Changing an antibody Fv at its interface with HPr

The target is HPr, the phosphocarrier protein of the phosphotransferase system, from Gammaproteobacteria. All structures and binding effects described here are predicted by computation, and none has been measured.

Target sequence: MPKIERDLQIVNKLGLHARAAIQLVQLTQQFDAEVTVCNQHKQAPANSVMGLLMLETAQGHAIRVVAEGPDAQAAMDAVARLVADRFNESE

Starting design: VH: QVQLQQSGPRLVRPSQTLSLTCAISGDSVTSDSVRWSWIRQSPSRGLEWLGRTNYKSSRFNKYAVSVESRITVNPDTSRNQFTLQLNSVTPEDTALYYCARLSFGYYGYLYFDYWGQGTLVTVSS VL: QSALTQPASVSGSPGQSITISCTGTSSDVGVYYGIHWYQQHPDKAPKVLLYEVSKRASGVSSRFSGSKSGNTASLTISGLQAEDQADYHCQSVKILNNRVFGGGTKLTVL

Structure prediction before any mutation:
Amino acid sequence: MPKIERDLQIVNKLGLHARAAIQLVQLTQQFDAEVTVCNQHKQAPANSVMGLLMLETAQGHAIRVVAEGPDAQAAMDAVARLVADRFNESE
Amino acid sequence: QVQLQQSGPRLVRPSQTLSLTCAISGDSVTSDSVRWSWIRQSPSRGLEWLGRTNYKSSRFNKYAVSVESRITVNPDTSRNQFTLQLNSVTPEDTALYYCARLSFGYYGYLYFDYWGQGTLVTVSS
Amino acid sequence: QSALTQPASVSGSPGQSITISCTGTSSDVGVYYGIHWYQQHPDKAPKVLLYEVSKRASGVSSRFSGSKSGNTASLTISGLQAEDQADYHCQSVKILNNRVFGGGTKLTVL
């Protein structure tokens, strides 16, 4: 099973808050891959809104995303796009 | 021109297992760009997604919470088809059952782009 | 909040425009692009009209358009024709259930 890791920078003003976490969970559930989001201290599965919120990740912070499974690359590409698009927030 | 042809019994007794088959033409059950799914439709619940399969690994199969303890969706690569098994049925499982293909949209969200013809299954003693 | 709310029925005359709403919550429809629309004629299987809010499936007329504002997605049919008489279902992605359909809207063309 492919395993892919990538560092992404949080660019939206509110960071990985509730609406952003929900979008990430909804998107990653489309893919046959296990996705984990890590910061310097904690990690959470990308299928858990509460877990993602507990990372307390803010604008400018780096996260490491780990994707494993048949759709690992597609999941990573979609997540990277979502983060780069500011979780579809205007700021 | 993808076509999905369903087969299976139309009457099942309570407590038995409902089994349906969906034969695929114009595509392969092993295609890694799509997924294969079952949906049902009833007057009381409308359209209800049931589950989907991944041909490479059953650990990525996904099932609706309402049926996850009773359902299995399996690919059959030798016959280019996939199946639904729903155990321990009750009259509340009476519905029009569809198989469907799921395709990824541009942003990565799966949607149902081809549907089978439907099979009305009645669960009754 | 587990179901998407659609009007049970709408009606219009040939040539008019109509809009069918699909209302969810800030945790489903209110966030991003997992909203799809299906047309179902009587005694037929559904077929996809729009995916990811506004993208038309292959062969779908430009008379069909989609949008989303707040917690509501909308399907608009312009230049209404008799063959548009059908049921219309919205579909979203939910965290708990993965995929959820609205209750459906019966469109009558008068």

HC and LC mark the antibody's heavy and light chains, each numbered sequentially rather than by an antibody scheme.

In the starting design, HC Arg35 forms salt bridges with target Asp32 and Asp71. From CDR-H2, HC Arg52 and Asn54 also engage target Asp32, HC Arg59 pairs with target Glu34, and HC Phe60 lies across target Asp32, Ala33, Gly69 and Pro70. In CDR-H3, HC Phe104, Tyr109 and Leu110 gather around target Gln30 at the end of a helix, while HC Tyr106 and Tyr107 rest on target Arg81. The light chain follows the helix that carries target Ile22, Gln26, Gln29 and Gln30, and also reaches target Arg19 and Asn88.

This is the first running best. Each design is built on the running best, and its changes carry forward only if it ranks higher.

1. Let's talk about HC F104I, which is predicted to hurt binding badly. HC Phe104, in CDR-H3, lies against target Gln30 and Phe31, whereas the isoleucine design has no reliable placement on the target. A shorter side chain that branches close to the backbone may lack the reach this site needs.

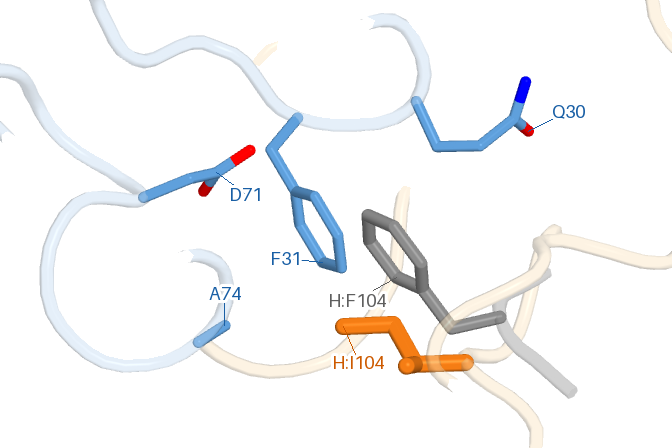
HC F104I near target Gln30, Phe31 and Asp71, with the old side chain in gray, the new one in orange and target residues in blue. Dashes in these pictures mark polar contacts in a single prediction; a bond that most other predictions lack is treated as absent in the text.

2. The HC L110Y + LC Y32F design is assessed here, and its predicted binding is far weaker than that of the running best. HC Leu110 in CDR-H3 touches target Gln30 and hydrogen-bonds to it through the backbone, while LC Tyr32 in CDR-L1 rests on target Asn88. One change adds bulk and the other removes a hydroxyl. No trustworthy complex emerges, and this design alone cannot divide the blame.

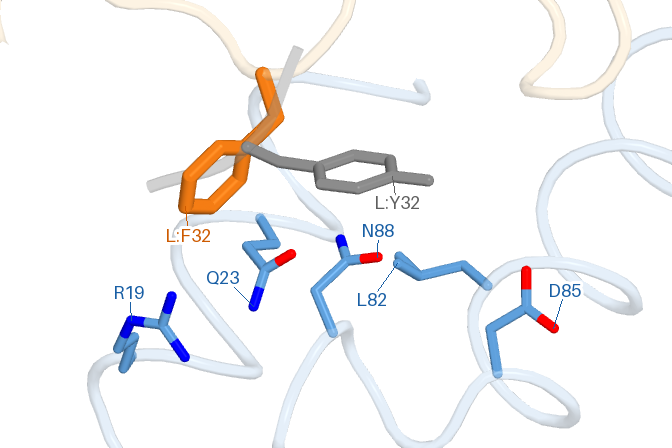
The LC Y32F change, with target Arg19, Gln23 and Asn88 nearby.

3. A quick pass on HC Y109F: it seems to hurt modelled binding severely. This CDR-H3 tyrosine sits against target Leu27 and Gln30. Phenylalanine keeps the ring, yet the binding arrangement becomes uncertain. The hydroxyl appears to matter, although the original packing contacts do not reveal why.

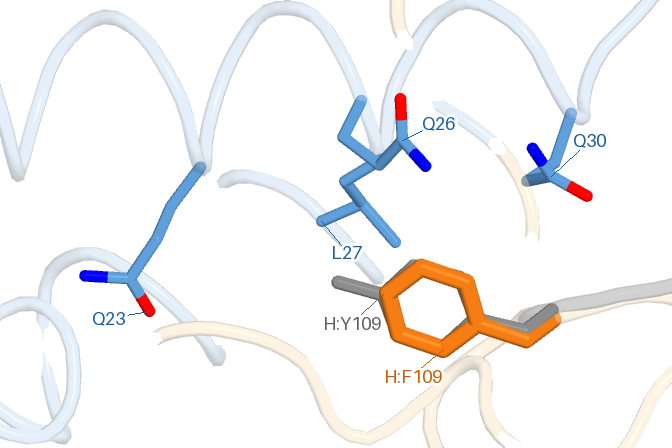
HC Y109F beside target Gln23, Gln26, Leu27 and Gln30.

4. For LC Y32L, the computed verdict is a greatly impaired binder. Where tyrosine met target Asn88, leucine meets target Gln26. Across the interface, HC Tyr55 picks up target Pro70, but HC Arg59 loses its salt bridge to target Glu34 and HC Phe60 leaves target Ala33 and Gly69. Removing the ring may alter how the whole Fv sits.

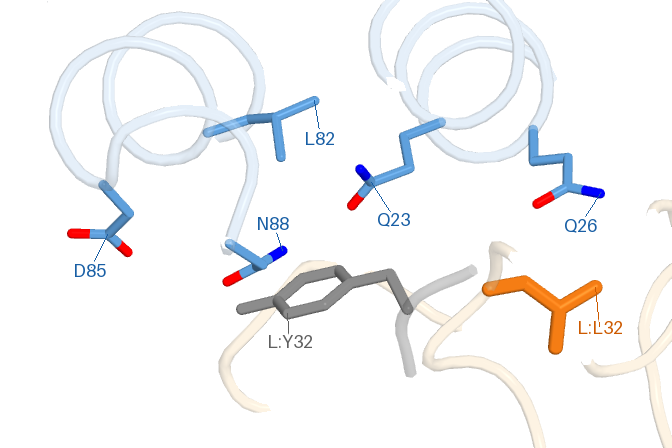
LC Y32L among target Gln23, Gln26, Asp85 and Asn88.

5. What is modelled next is HC R52G, and it appears to impair binding sharply. Glycine removes the CDR-H2 side chain that pairs with target Asp32, and the Fv cannot be placed with confidence. Lost charge complementarity is a likely cause, perhaps compounded by a floppier backbone.

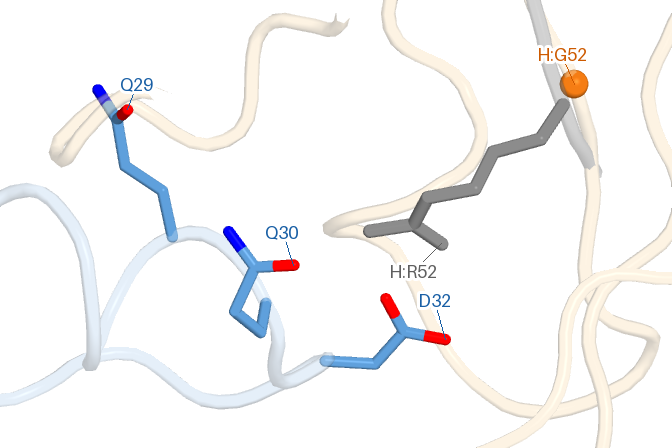
HC R52G laid onto the earlier design's pose, near target Gln29, Gln30 and Asp32.

6. The HC N54S + LC D28Q changes greatly reduce predicted affinity. In CDR-H2, serine keeps the asparagine's hydrogen bond to target Asp32 but not its packing. In CDR-L1, aspartate only grazed target Gln26, and glutamine makes no lasting contact. The heavy chain again lets go of target Glu34, Ala33 and Gly69. Either change, or both, could be responsible.

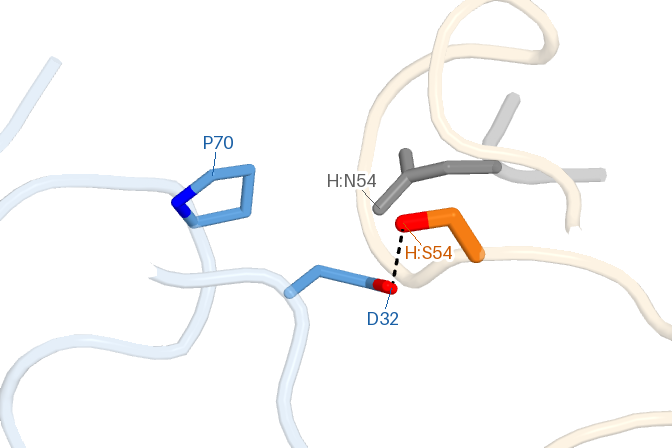
The HC N54S change beside target Asp32 and Pro70.

7. Let's talk about HC L110Y on its own, which is expected to hurt binding heavily. Leucine's packing and backbone hydrogen bond at target Gln30 give way to a complex too uncertain to interpret. This change alone is thus enough to produce a loss like that of design 2, leaving the effect of LC Y32F unknown.

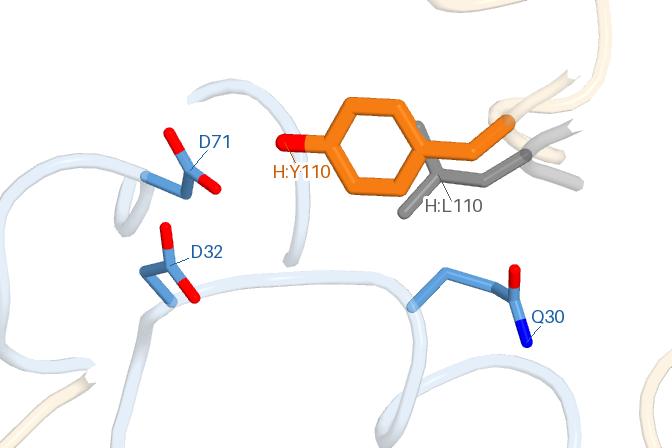
HC L110Y with target Gln30, Asp32 and Asp71.

8. It is LC S26A that is assessed here, and its computed binding is much weaker than that of the running best. The CDR-L1 serine only brushes target Arg19, and alanine has no stable partner. HC Tyr55 and Tyr106 gain hydrogen bonds, but the heavy-chain contacts with target Glu34, Ala33 and Gly69 disappear, as in designs 4 and 6. That distant loss may contribute, since the local contacts explain little.

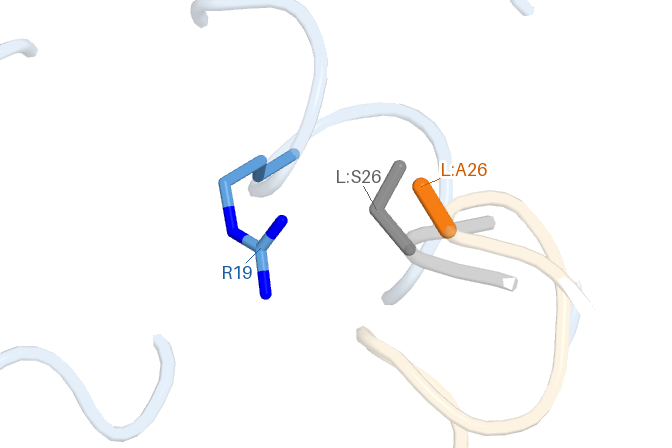
LC S26A near target Arg19.

9. A quick pass on LC N98V: it seems to hurt predicted binding a great deal. Neither residue at this CDR-L3 position holds onto the target. HC Tyr107 gains target Asp85 and LC Asn97 gains target Gln29, but salt bridges break between HC Arg35 and target Asp32 and between HC Arg59 and target Glu34. The effect is probably indirect, perhaps through loop shape.

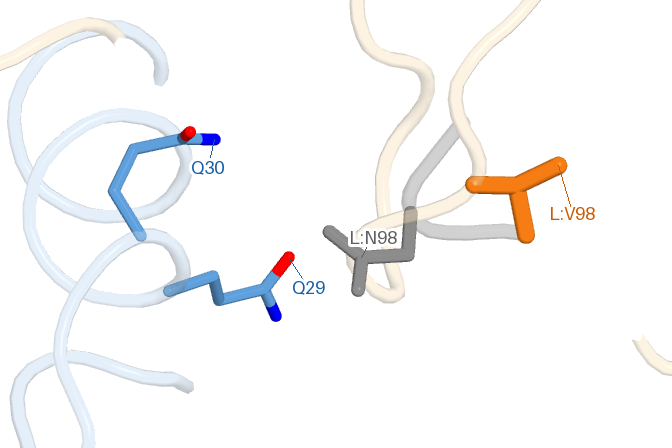
LC N98V near target Gln29 and Gln30.

10. For LC R99A, the computed verdict is an improved binder. Alanine gives up the CDR-L3 arginine's hydrogen bond to target Gln30 and offers no replacement. LC Ile95 also loses target Ile22 and Gln29, and HC Phe60 loses target Gly69, so the contacts do not explain the gain. A long, charged side chain may cost more to accommodate here than its hydrogen bond repays. This design becomes the running best.

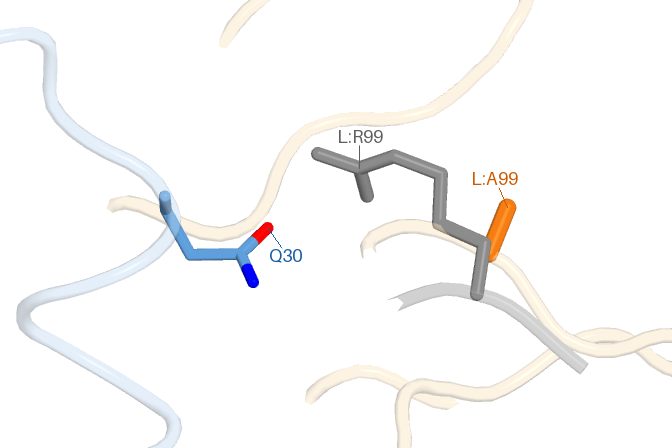
LC R99A beside target Gln30.

11. What is modelled in this case is HC G108T, and it appears to impair binding severely. The CDR-H3 glycine lies just within reach of target Leu27, Gln30 and Phe31. With threonine, no dependable docking is found. There may be no room for a branched side chain, or the loop may need backbone angles that favor glycine.

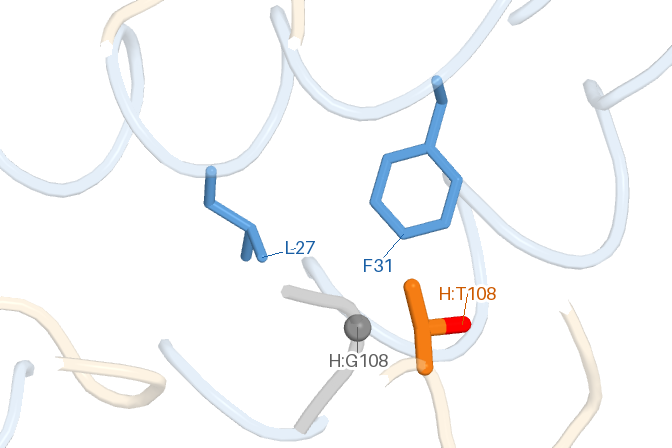
HC G108T laid onto the earlier design's pose, next to target Leu27 and Phe31.

12. The HC F104R change enhances predicted affinity. Arginine preserves the phenylalanine's packing against target Phe31 and adds a hydrogen bond to the backbone of target Gln30 and a salt bridge to target Asp71. Unlike isoleucine, it seems able to span the nonpolar patch and deliver a charged tip to the polar groups beyond. The change joins LC R99A in the running best.

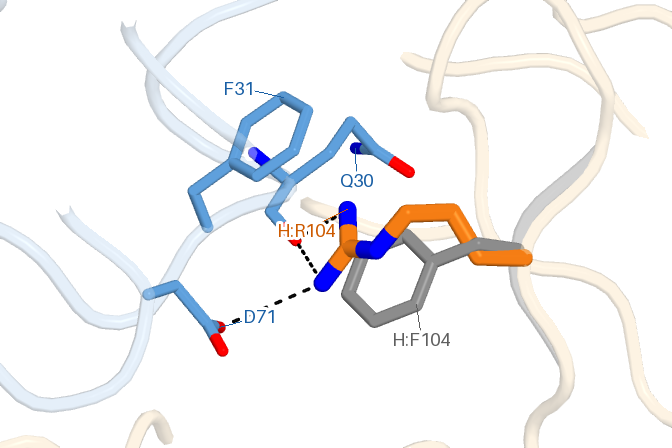
HC F104R with target Gln30, Phe31 and Asp71.

13. Let's talk about LC V31T + LC L96G, which together are predicted to help binding. In CDR-L1, valine had by now settled against target Gln23, and threonine lies against target Gln26 instead. In CDR-L3, leucine hardly reached target Gln29, whereas glycine makes a backbone hydrogen bond to it, as LC Lys94 and Asn97 now do too. Glycine may let the loop close around that glutamine, but neither change is tested alone. Both carry forward.

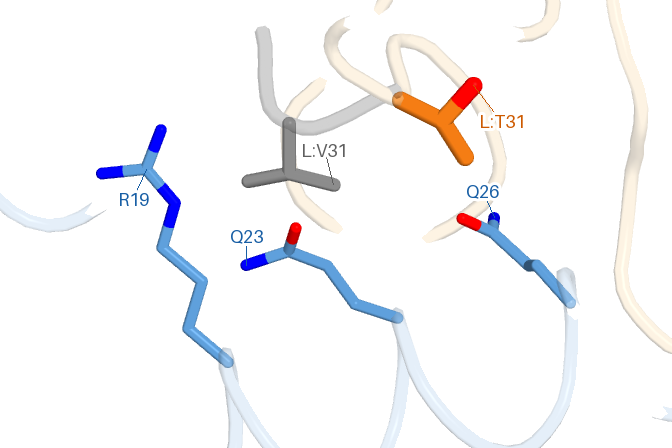
The LC V31T change near target Arg19, Gln23 and Gln26.

14. The HC N54H design is assessed here, and its predicted binding is on par with that of the running best. Histidine trades the asparagine's hydrogen bond and packing at target Asp32 for contact with target Pro70. The exchange looks roughly even, possibly because heavy-chain arginines already serve that aspartate. Asparagine stays.

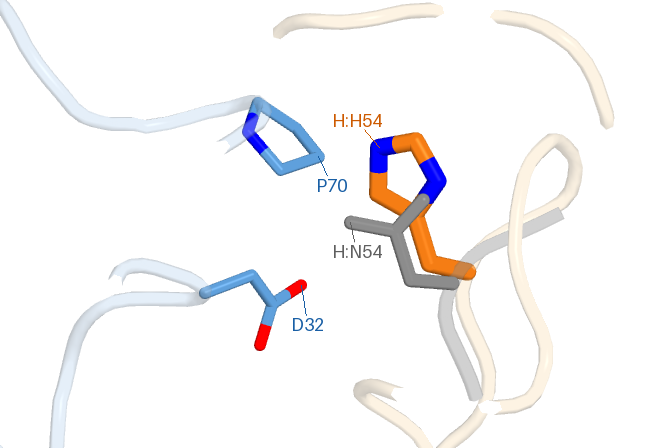
HC N54H beside target Asp32 and Pro70.

15. A quick pass on LC I35L + LC A99V: the pair seems binding-neutral in the model. Neither position, in CDR-L1 and CDR-L3 respectively, keeps contact with the target before or after. HC Phe60 gains target Met1, while LC Asn97 loses its bond to target Gln29. These modest nonpolar swaps appear tolerated together, but are not kept.

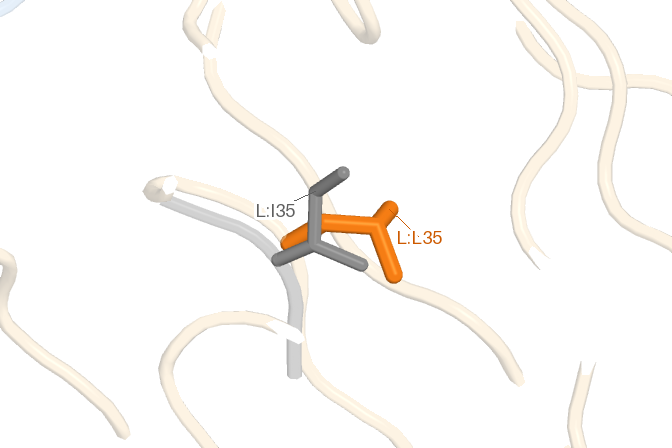
The LC I35L change, with no target residue close enough to be drawn.

16. For HC L110Y, now made on the updated running best, the computed verdict is an impaired binder. Tyrosine keeps the backbone hydrogen bond to target Gln30, packs against that residue and bonds to target Asp71. HC Arg52 and Lys62 also gain hydrogen bonds, but HC Arg104 loses its own to target Gln30. Since tyrosine also fared poorly before that arginine was present, its bulk may be the underlying problem. Added contacts do not guarantee a better design.

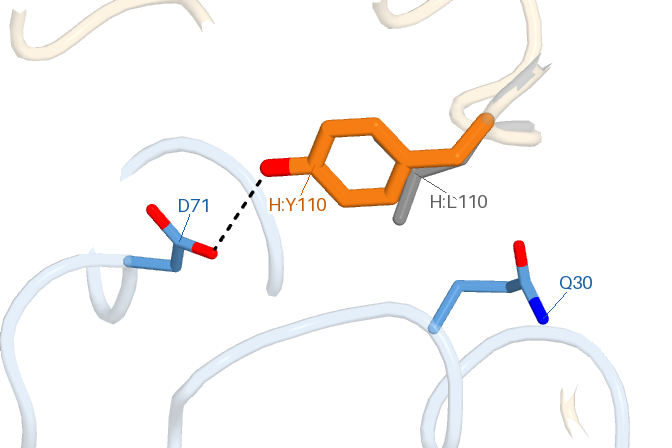
HC L110Y beside target Gln30 and Asp71.

17. What is modelled here is LC V93L, and it appears to leave binding about the same. Leucine retains this CDR-L3 position's contact with target Gln26 and extends to target Gln30. HC Tyr106 gains a hydrogen bond to target Arg81, while LC Asn97 loses its bond to target Gln29. Gains and losses may cancel, and valine stays.

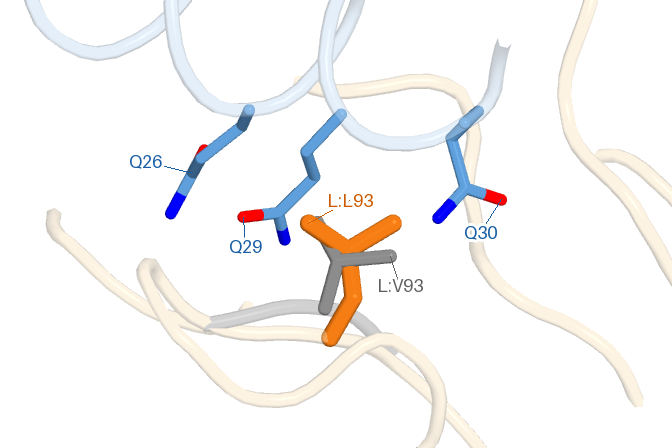
LC V93L with target Gln26, Gln29 and Gln30.

18. The HC R104K change greatly reduces predicted affinity. Lysine still lies against target Phe31 and pairs with target Asp71, but the hydrogen bond to the backbone of target Gln30 is gone. Positive charge alone seems insufficient: arginine's broad guanidinium group can probably serve the carboxylate and the backbone together in a way that lysine's amine cannot.

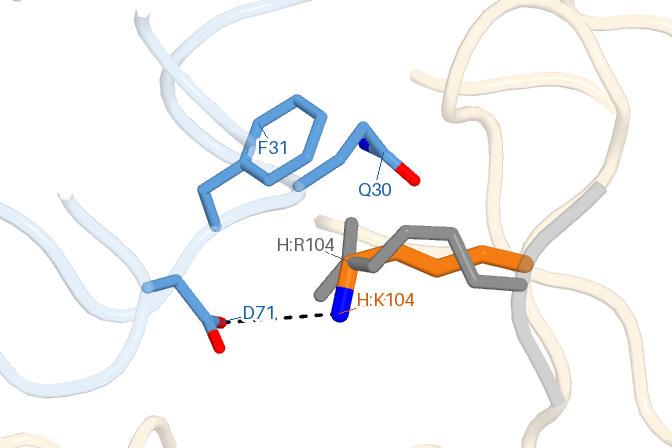
HC R104K with target Gln30, Phe31 and Asp71.

The best design overall is design 13, which carries HC F104R + LC V31T + LC L96G + LC R99A. It is predicted to bind far better than the starting design, and its interface is modelled with confidence.

Final design: VH: QVQLQQSGPRLVRPSQTLSLTCAISGDSVTSDSVRWSWIRQSPSRGLEWLGRTNYKSSRFNKYAVSVESRITVNPDTSRNQFTLQLNSVTPEDTALYYCARLSRGYYGYLYFDYWGQGTLVTVSS VL: QSALTQPASVSGSPGQSITISCTGTSSDVGTYYGIHWYQQHPDKAPKVLLYEVSKRASGVSSRFSGSKSGNTASLTISGLQAEDQADYHCQSVKIGNNAVFGGGTKLTVL

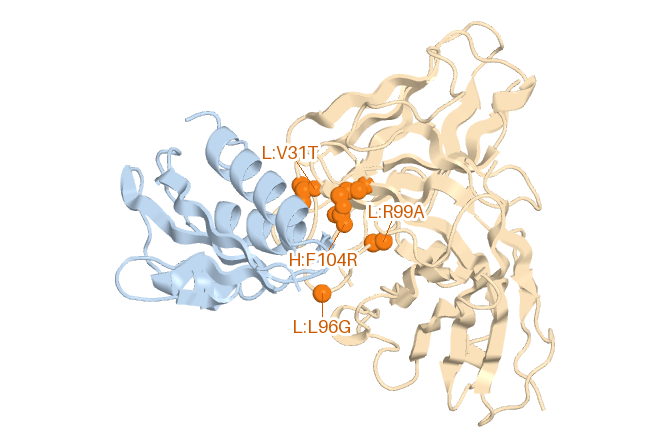
The whole final complex, with the target in pale blue, the binder in pale orange and the side chains that differ from the start as orange spheres.

The predictions favor a binder that meets the target's acidic loops with arginines: HC Arg35 and Arg52 at target Asp32, HC Arg59 at target Glu34, and HC Arg35 and Arg104 at target Asp71. Arginine is the best residue tried at HC position 104, where it combines packing, a salt bridge and a bond to the target backbone. Aromatic side chains supply much of the surrounding contact, with HC Phe60 over the loops, HC Tyr109 on target Leu27 and Gln30, and HC Tyr106 and Tyr107 on target Arg81.

On the light chain, the predictions favor a small, uncharged residue over arginine at position 99. They also favor LC Thr31 together with LC Gly96, a combination in which the CDR-L3 backbone hydrogen-bonds to target Gln29. There is some latitude for histidine at HC position 54 and leucine at LC position 93.

The predictions argue against isoleucine or lysine at HC position 104, threonine in place of HC Gly108, phenylalanine in place of HC Tyr109, tyrosine in place of HC Leu110, glycine in place of HC Arg52, and leucine in place of LC Tyr32. They also favor keeping LC Ser26 and Asn98, which show that a residue with little initial target contact is not necessarily free to change.